Nanobody variants against a PD(D/E)XK endonuclease domain-containing protein

Target sequence: MKKFTISTATRKKAEKRAADLPLLNNSIRKGKGAAVAYIGEALVLHLEGGEIKDTYDYDLIDRNGVKIDVKTKERKVAPRSNYNCTVADFNTKQKCDRYAFVSVLNDMKTAWYLGSISKEEFYKKAVFRKKGELDPDSSPNYPFKFTADCYNIPTSELELE

Starting nanobody (VHH) sequence: QVQLVESGGGLVQPGGSLRLSCAASGFNFRLHDMNWVRQPPGKGLEWVSGIFPIGGSPVYADSVEGRFTIIRDNDKKMVYLQMTSLKTEDTAVYYCAKDTPFDFDTDDDELDHEGQGTQVTVSS

A model of the two together, with the target as the first chain:
């Protein structure tokens, strides 16, 4: 995982982009979730280069023509290598080549690039979980039940380069 | 190759106005965020303003909001910074930059500024 400090500039840009997205009629996200998603896209663009496309199927296309969908998760705590990276079942039909995963703290001051994986390799390694199923990797102090049908891999399975 | 050429700086009194220009080439200008950053004497880089490529509004640092206006012209591949009500603390070298800046824990910042910048001095 690679850690990044999110500047005040980047947070202001993210909040403005989130406020603009309903007016642009191209987003299903609202409020803070849209700002967090922008931070993830901006981080992956910074690392990979290319162009933001912001479509349903993928968020950016890199300089080699690879279509990347960025999955950004807001958390209270820093990510760990055993934490799940998740694609909801209702998103499995997105027409992208790779998933990239980003974690952002709740205060939007710190982000981590967790890595990326090809869509093909993701589904070879992923474990399907049903809505309501207890996450067997959650701790007894913080039990977690999945809120939707989803596919999961540990962060340790991602490619960093 | 990316080239950014800043101009329009100068010496002004407090309360004065200047308009900075940035000529861009070597990349698909329409698809990238454009920014103004500045380096005050003896300090690091400080973000001033940004503008999204399509459909986005301009964004400003709190210290300049209401006084500065960022404008882009995609046909001419130009970015402008209209500065008014200038203060001594606005004294800096101003650069235009491509895309969103991030800070690393141990590495240098990766602002895509390629130009020499333009000096703005606000002094009575």
């Amino acid at each position: 995982m690679k850690k990044f400090t999110i500047s005040t500039a980047t947070r202001k840009k993210a909040e403005k982009r989130a406020a603009d997205l309903p007016l642009l009629n191209n987003s299903i996200r609202k409020g803070k979730g849209a700002a967090v998603a922008y931070i993830g896209e901006a981080l992956v663009l910074h690392l990979e280069g290319g162009e933001i496309k912001d479509t349903y199927d993928y968020d950016l296309i890199d300089r080699n023509g690879v279509k990347i969908d960025v999955k950004t998760k807001e958390r209270k705590v820093a990510p760990r290598s055993n934490y799940n990276c998740t694609v909801a079942d209702f998103n499995t039909k997105q027409k992208c080549d790779r998933y990239a995963f980003v974690s952002v703290l709740n205060d939007m001051k710190t982000a981590w690039y967790l890595g990326s994986i090809s869509k093909e390799e993701f589904y070879k390694k992923a474990v399907f979980r049903k809505k309501g199923e207890l996450d067997p990797d959650s701790s007894p102090n913080y039990p977690f039940k999945f809120t939707a049908d989803c596919y999961n891999i540990p962060t340790s399975e991602l490619e960093l380069e | 190759q990316v080239q950014l050429v800043e101009s329009g700086g100068g010496l002004v009194q407090p309360g004065g106005s200047l308009r900075l220009s940035c000529a861009a080439s070597g990349f698909n200008f329409r698809l990238h965020d454009m920014n103004w950053v500045r380096q005050p004497p003896g300090k690091g880089l400080e973000w001033v303003s940004g503008i999204f490529p399509i459909g986005g509004s301009p964004v400003y640092a709190d210290s300049v909001e209401g006084r500065f206006t960022i404008i882009r012209d995609n046909d001419k591949k130009m970015v402008y910074l209209q500065m008014t009500s200038l203060k001594t603390e606005d004294t800096a070298v101003y650069y235009c930059a491509k895309d969103t800046p991030f800070d690393f824990d141990t590495d240098d910042d990766e602002l895509d500024h390629e130009g020499q910048g333009t000096q703005v001095t606000v002094s009575s």

The target is a PD(D/E)XK endonuclease domain-containing protein, or one domain of it. The site is largely helical, with a basic stretch formed by Lys12, Lys13, Lys16 and Arg17 and a less polar patch around Thr10, Tyr38, Ala42, Leu43 and His46. A strand carrying Phe4 and Thr5 and a loop carrying Glu51 and Lys53 also contribute.

Residues are numbered sequentially along each chain, without an antibody numbering scheme. All structures are computational predictions, and the effects are calculated from their interfaces rather than measured. Each variant is made from the running best, initially the starting nanobody, and is compared with it.

1. Asp33→Ile is predicted to weaken binding. The binder's aspartate accepts a hydrogen bond from target Tyr38, and with isoleucine the nanobody cannot be placed reliably on the target. A hydrocarbon side chain cannot make that bond, which probably contributes to the loss.

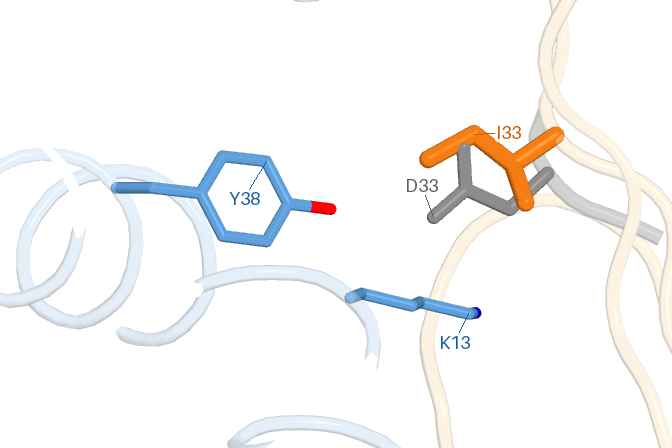
Asp33→Ile beside target Lys13 and Tyr38, with the old side chain in gray, the new one in orange and target residues in blue. Throughout, dashed lines are the polar contacts of just the one model drawn; the text follows the consensus of the predictions, so the two can differ.

2. For Asp99→Asn, the predicted effect is negative. Asp99 only grazes target Lys13 and Leu45, yet the variant has no dependable binding mode. Asparagine keeps the shape and removes the charge, so attraction to the basic site may matter, although such light contacts do not establish this.

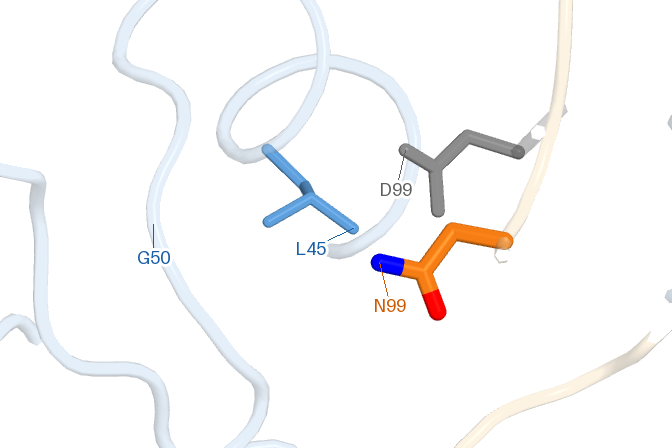
Asp99→Asn, shown with target Leu45 and Gly50.

3. Phe52→Gln is predicted to be damaging. The phenyl ring lies against target Lys13, Lys16, Arg17 and Tyr38, whereas the glutamine variant has no well-defined position. Lysine and arginine have long hydrocarbon stems, which a flat nonpolar ring probably covers better than a flexible amide does.

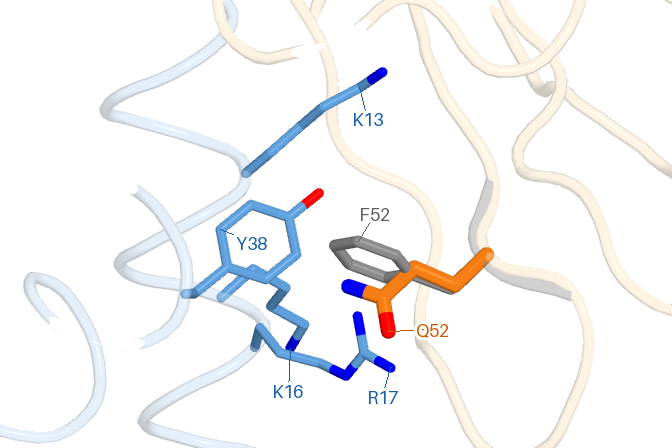
Phe52→Gln laid onto the earlier design's pose, among target Lys13, Lys16, Arg17 and Tyr38.

4. Phe102→Asp + Asp107→Tyr is predicted to weaken binding. Phe102 nestles among target Thr10, Ala42, Leu43 and His46, while Asp107 has no consistent partner. With both replaced, the modelled complex is unreliable. Putting a charge into a largely nonpolar patch is a likely cause, but the two substitutions are not tested separately.

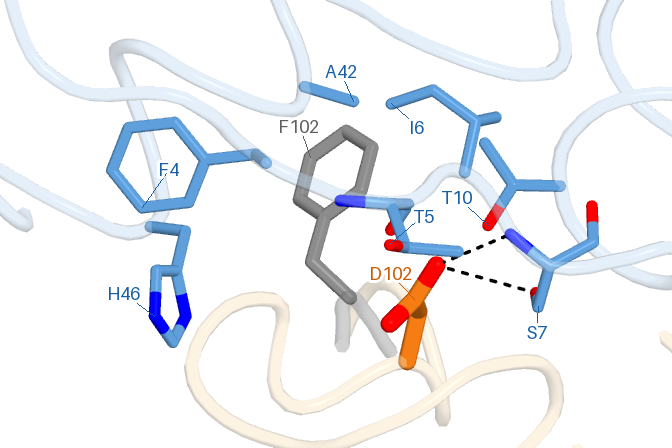
Phe102→Asp, with target residues including Phe4, Thr10, Ala42 and His46.

5. Leu31→Tyr + Phe104→Glu is predicted to strengthen binding, and the pair enters the running best. Tyr31 rests against target Glu51 as leucine did, while Glu104 keeps the contact with target Phe4 and gives up His46. Elsewhere, binder Asn28 reaches target Glu51, binder His32 hydrogen-bonds to the backbone of target Gly50, and binder Asp99 meets target Leu45. The backbone of binder Ser57 loses its bond to target Asp20. Fuller engagement of the Glu51 loop may explain the gain, though neither substitution can be credited alone.

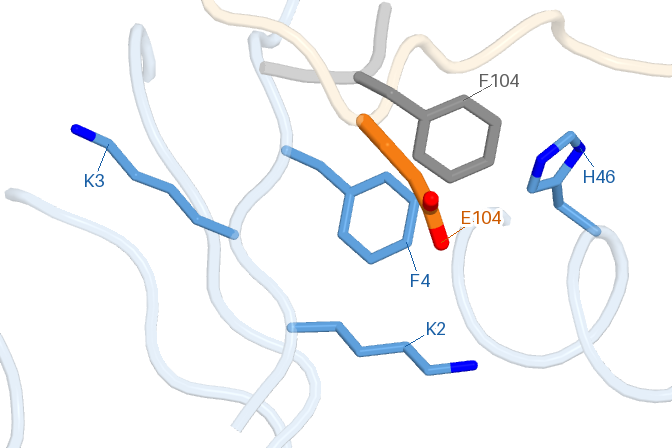
Phe104→Glu near target Lys2, Lys3, Phe4 and His46.

6. Phe102→Leu has a negative predicted effect. Leucine still touches target Thr10, Leu43 and His46 but no longer reaches Phe4 or Ala42. The smaller side chain seems to underfill the patch, and a new salt bridge from binder Glu104 to target Lys2 does not make up the difference.

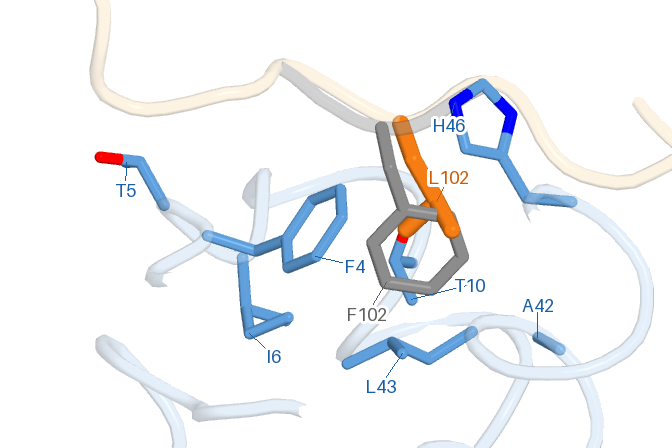
Phe102→Leu amid target Phe4, Thr10, Ala42, Leu43 and His46.

7. His32→Arg is predicted to be severely damaging. The histidine hydrogen-bonds to the backbone of target Gly50, and the arginine variant yields no trustworthy complex. A longer, positively charged side chain may be hard to fit so close to the target loop.

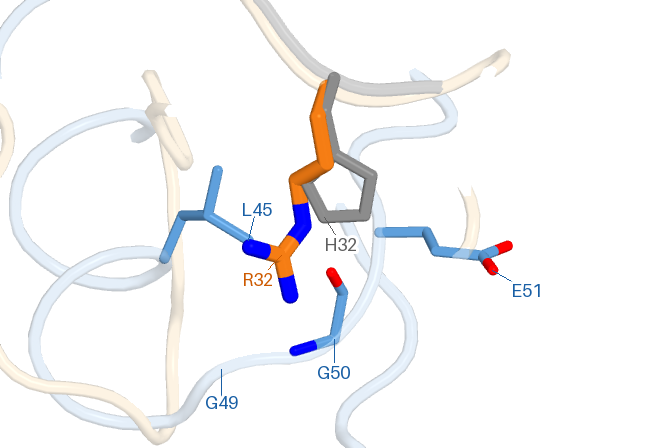
His32→Arg laid onto the earlier design's pose, beside target Leu45, Gly49, Gly50 and Glu51.

8. Phe52→Tyr is predicted to weaken binding greatly. Phenylalanine sits among target Lys13, Lys16, Arg17 and Tyr38, and with tyrosine the nanobody's placement becomes uncertain. The only addition is a hydroxyl, which suggests that extra length or polarity at the ring's tip is costly.

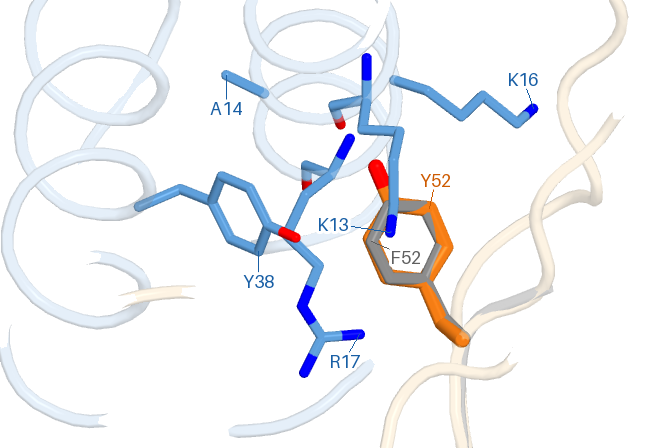
Phe52→Tyr laid onto the earlier design's pose, with target Lys13, Ala14, Lys16, Arg17 and Tyr38.

9. For Phe52→Trp + Asp99→Phe, the predicted effect is strongly negative. Beforehand, Phe52 lies between the target's basic stretch and Tyr38, and Asp99 touches target Leu45. Afterwards no convincing arrangement emerges. Crowding by the larger ring, loss of the negative charge, or both could be responsible.

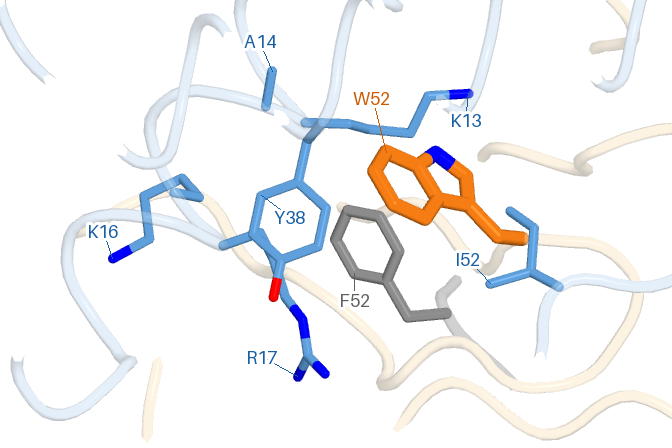
Phe52→Trp, with target residues including Lys13, Lys16, Arg17 and Tyr38.

10. Thr100→Ile is predicted to be damaging. Threonine leans on target Thr10 and hydrogen-bonds to target Lys13 and Tyr38. Isoleucine touches Thr10 and Lys13 but makes neither bond, so the hydroxyl appears more useful here than extra nonpolar surface.

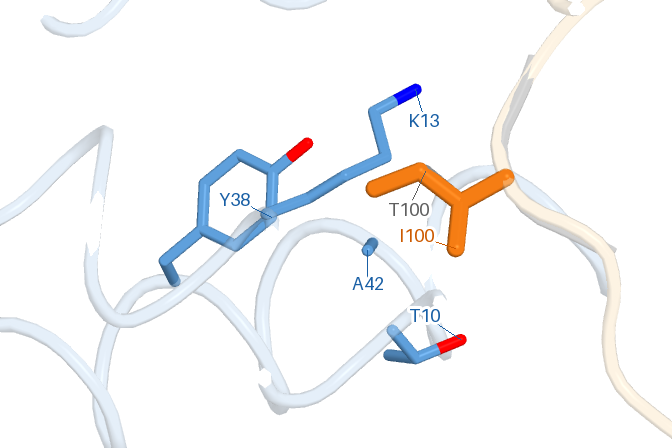
Thr100→Ile among target Thr10, Lys13, Tyr38 and Ala42.

11. Val59→Asp is predicted to weaken binding sharply. Valine lies along target Lys12, Lys13 and Lys16, while the aspartate variant has no reliable docking position. An acid might seem a natural partner for lysines, but this position probably meets their hydrocarbon stems rather than their charged tips.

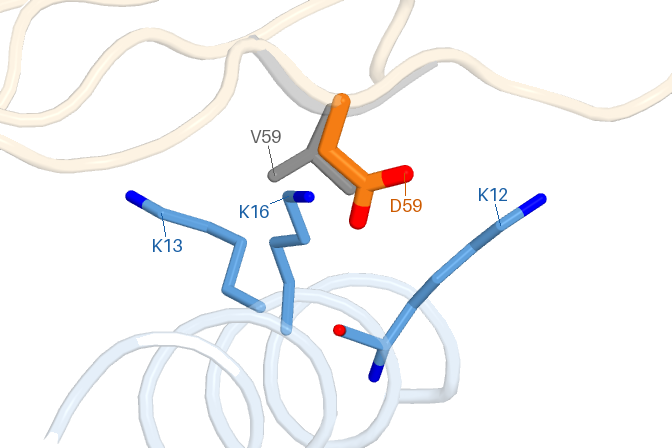
Val59→Asp laid onto the earlier design's pose, next to target Lys12, Lys13 and Lys16.

12. Leu111→Phe is predicted to be advantageous and is carried forward. Leucine has no persistent target contact, and phenylalanine only brushes target Ala9. Binder Thr100 and Phe102 gain contacts with target Ala9 and Ile6, respectively, and the backbone of binder Pro101 bonds to target Ser7. Binder His32, Trp47 and Asp99 lose their respective interactions with target Gly50, Lys13 and Leu45. These exchanges do not clearly explain the gain, and the ring may act indirectly by repositioning the binder's long third loop.

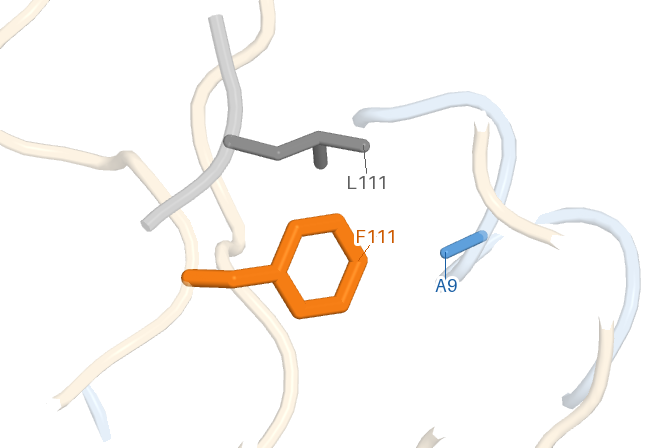
Leu111→Phe near target Ala9, with the old binder laid onto the new pose.

13. Ser57→Ile + Pro101→Leu has a negative predicted effect. Ile57 touches target Lys16 and Asp20 but lacks serine's hydrogen bond to Asp20. Leu101 keeps the backbone bond to target Thr10 and loses the one to Ser7. Among other shifts, binder Thr100 stops bonding to target Lys13. The lost hydrogen bonds or a more flexible loop could explain the result, and neither substitution is isolated.

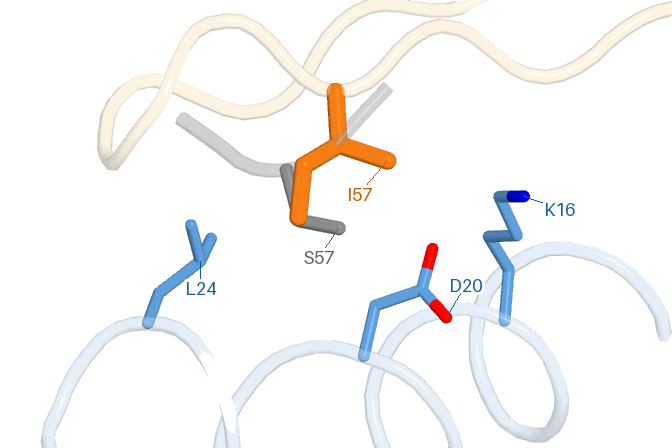
Ser57→Ile beside target Lys16, Asp20 and Leu24.

14. Phe52→Tyr, now in a binder carrying Phe111, is predicted to weaken binding. This time the complex is defined. Tyrosine keeps the contacts with target Lys13, Arg17 and Tyr38 and hydrogen-bonds to the Lys13 backbone, but loses Lys16. Other contacts shift too, with binder Asp103 gaining a backbone bond to target Thr5 and binder His32 leaving target Glu51. Even with a partner, the hydroxyl seems to disturb the fit more than it helps.

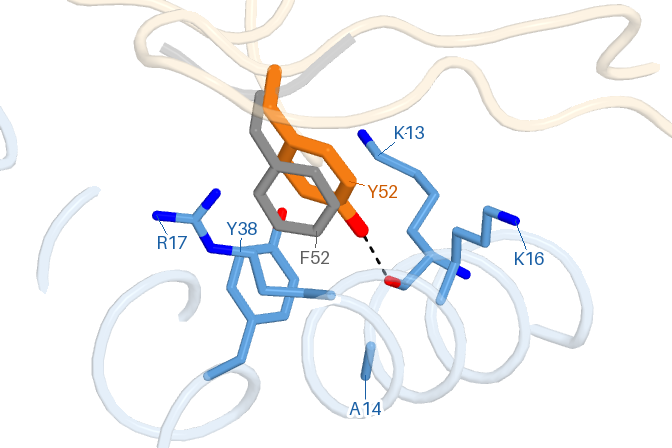
Phe52→Tyr among target Lys13, Ala14, Lys16, Arg17 and Tyr38.

15. Asp103→Met is predicted to be tolerated, with essentially no change, and the running best keeps aspartate. Asp103 touches target Phe4, whereas methionine lies against target Thr5 and pairs with it backbone to backbone. Binder Glu104 picks up target Phe4, while losses include a backbone bond from binder Phe102 to target Ser7. Backbone pairing needs no particular side chain, which may explain the tolerance.

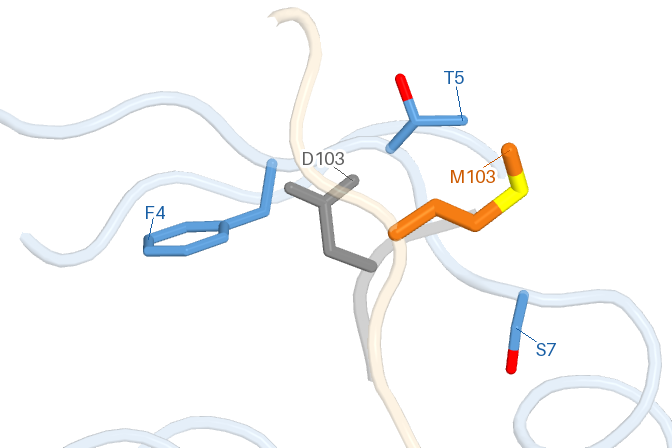
Asp103→Met alongside target Phe4, Thr5 and Ser7.

16. For Asp33→Glu, the predicted effect is positive, and the variant becomes the running best. Aspartate at this stage forms a salt bridge with target Lys13. Glutamate keeps that bridge, rests against the lysine and also hydrogen-bonds to target Tyr38, so its extra methylene probably lets it serve both partners. Binder Trp47, Asp99 and Thr100 regain contacts with target Lys13, Leu45 and Thr10, respectively, although binder Pro101 loses its backbone bonds to target Ser7 and Thr10.

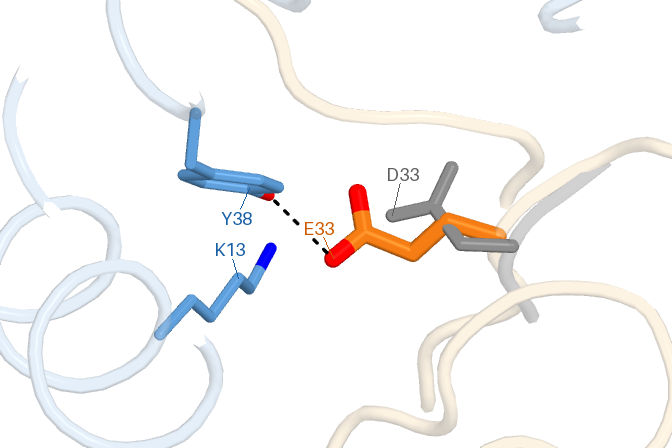
Asp33→Glu with target Lys13 and Tyr38.

17. Tyr31→Ile is predicted to be highly damaging. Tyrosine spans target Glu51 and Lys53, while isoleucine reaches only Glu51. Binder Asn28 and His32 also lose their hold on Glu51, which suggests that the aromatic ring helps seat this whole binder loop against the target.

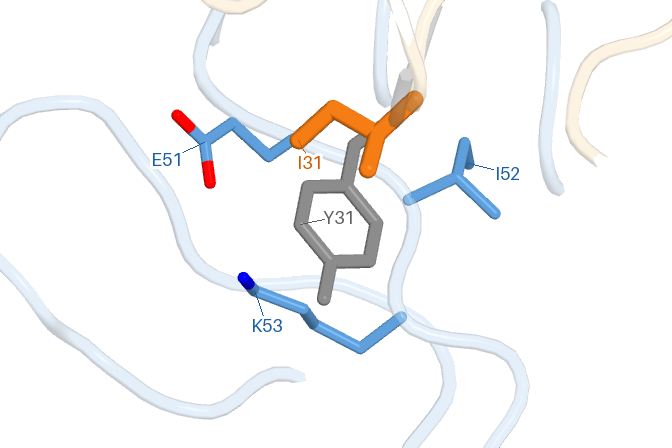
Tyr31→Ile beside target Glu51, Ile52 and Lys53.

The best design overall is variant 16, which carries Leu31→Tyr + Asp33→Glu + Phe104→Glu + Leu111→Phe. It is predicted to bind far better than the start, and its interface is modelled with confidence.

Final sequence: QVQLVESGGGLVQPGGSLRLSCAASGFNFRYHEMNWVRQPPGKGLEWVSGIFPIGGSPVYADSVEGRFTIIRDNDKKMVYLQMTSLKTEDTAVYYCAKDTPFDEDTDDDEFDHEGQGTQVTVSS

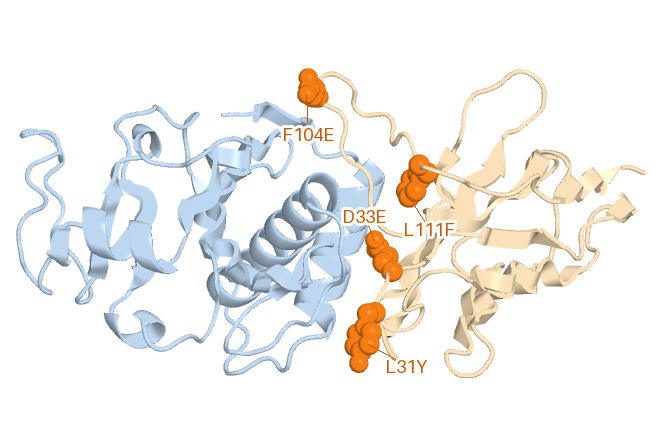
The whole final complex, with the target in pale blue, the binder in pale orange and the side chains that differ from the start as orange spheres.

Along the target's basic helix, the predictions favor nonpolar side chains against the lysine and arginine stems, namely binder Phe52 and Val59. Around target Lys13 and Tyr38 they favor polar partners: an acid at binder position 33, preferably glutamate, and the hydroxyl of binder Thr100. Phenylalanine at binder position 102 suits the patch around target Ala42, Leu43 and His46, and binder Tyr31 and His32 suit the target's Glu51 loop. Binder Asp99 and Phe111 are preferred despite little direct contact, while position 103 accepts either aspartate or methionine. Binder Glu104 is supported only in combination with Tyr31.

The predictions disfavor added polarity at binder position 52, even a single hydroxyl, as well as an acid at 59, arginine at 32 and loss of the charge at 99. They also argue against smaller aliphatic residues in place of the rings at 31 and 102, and against trading the hydrogen-bonding groups at 33 and 100 for hydrocarbon.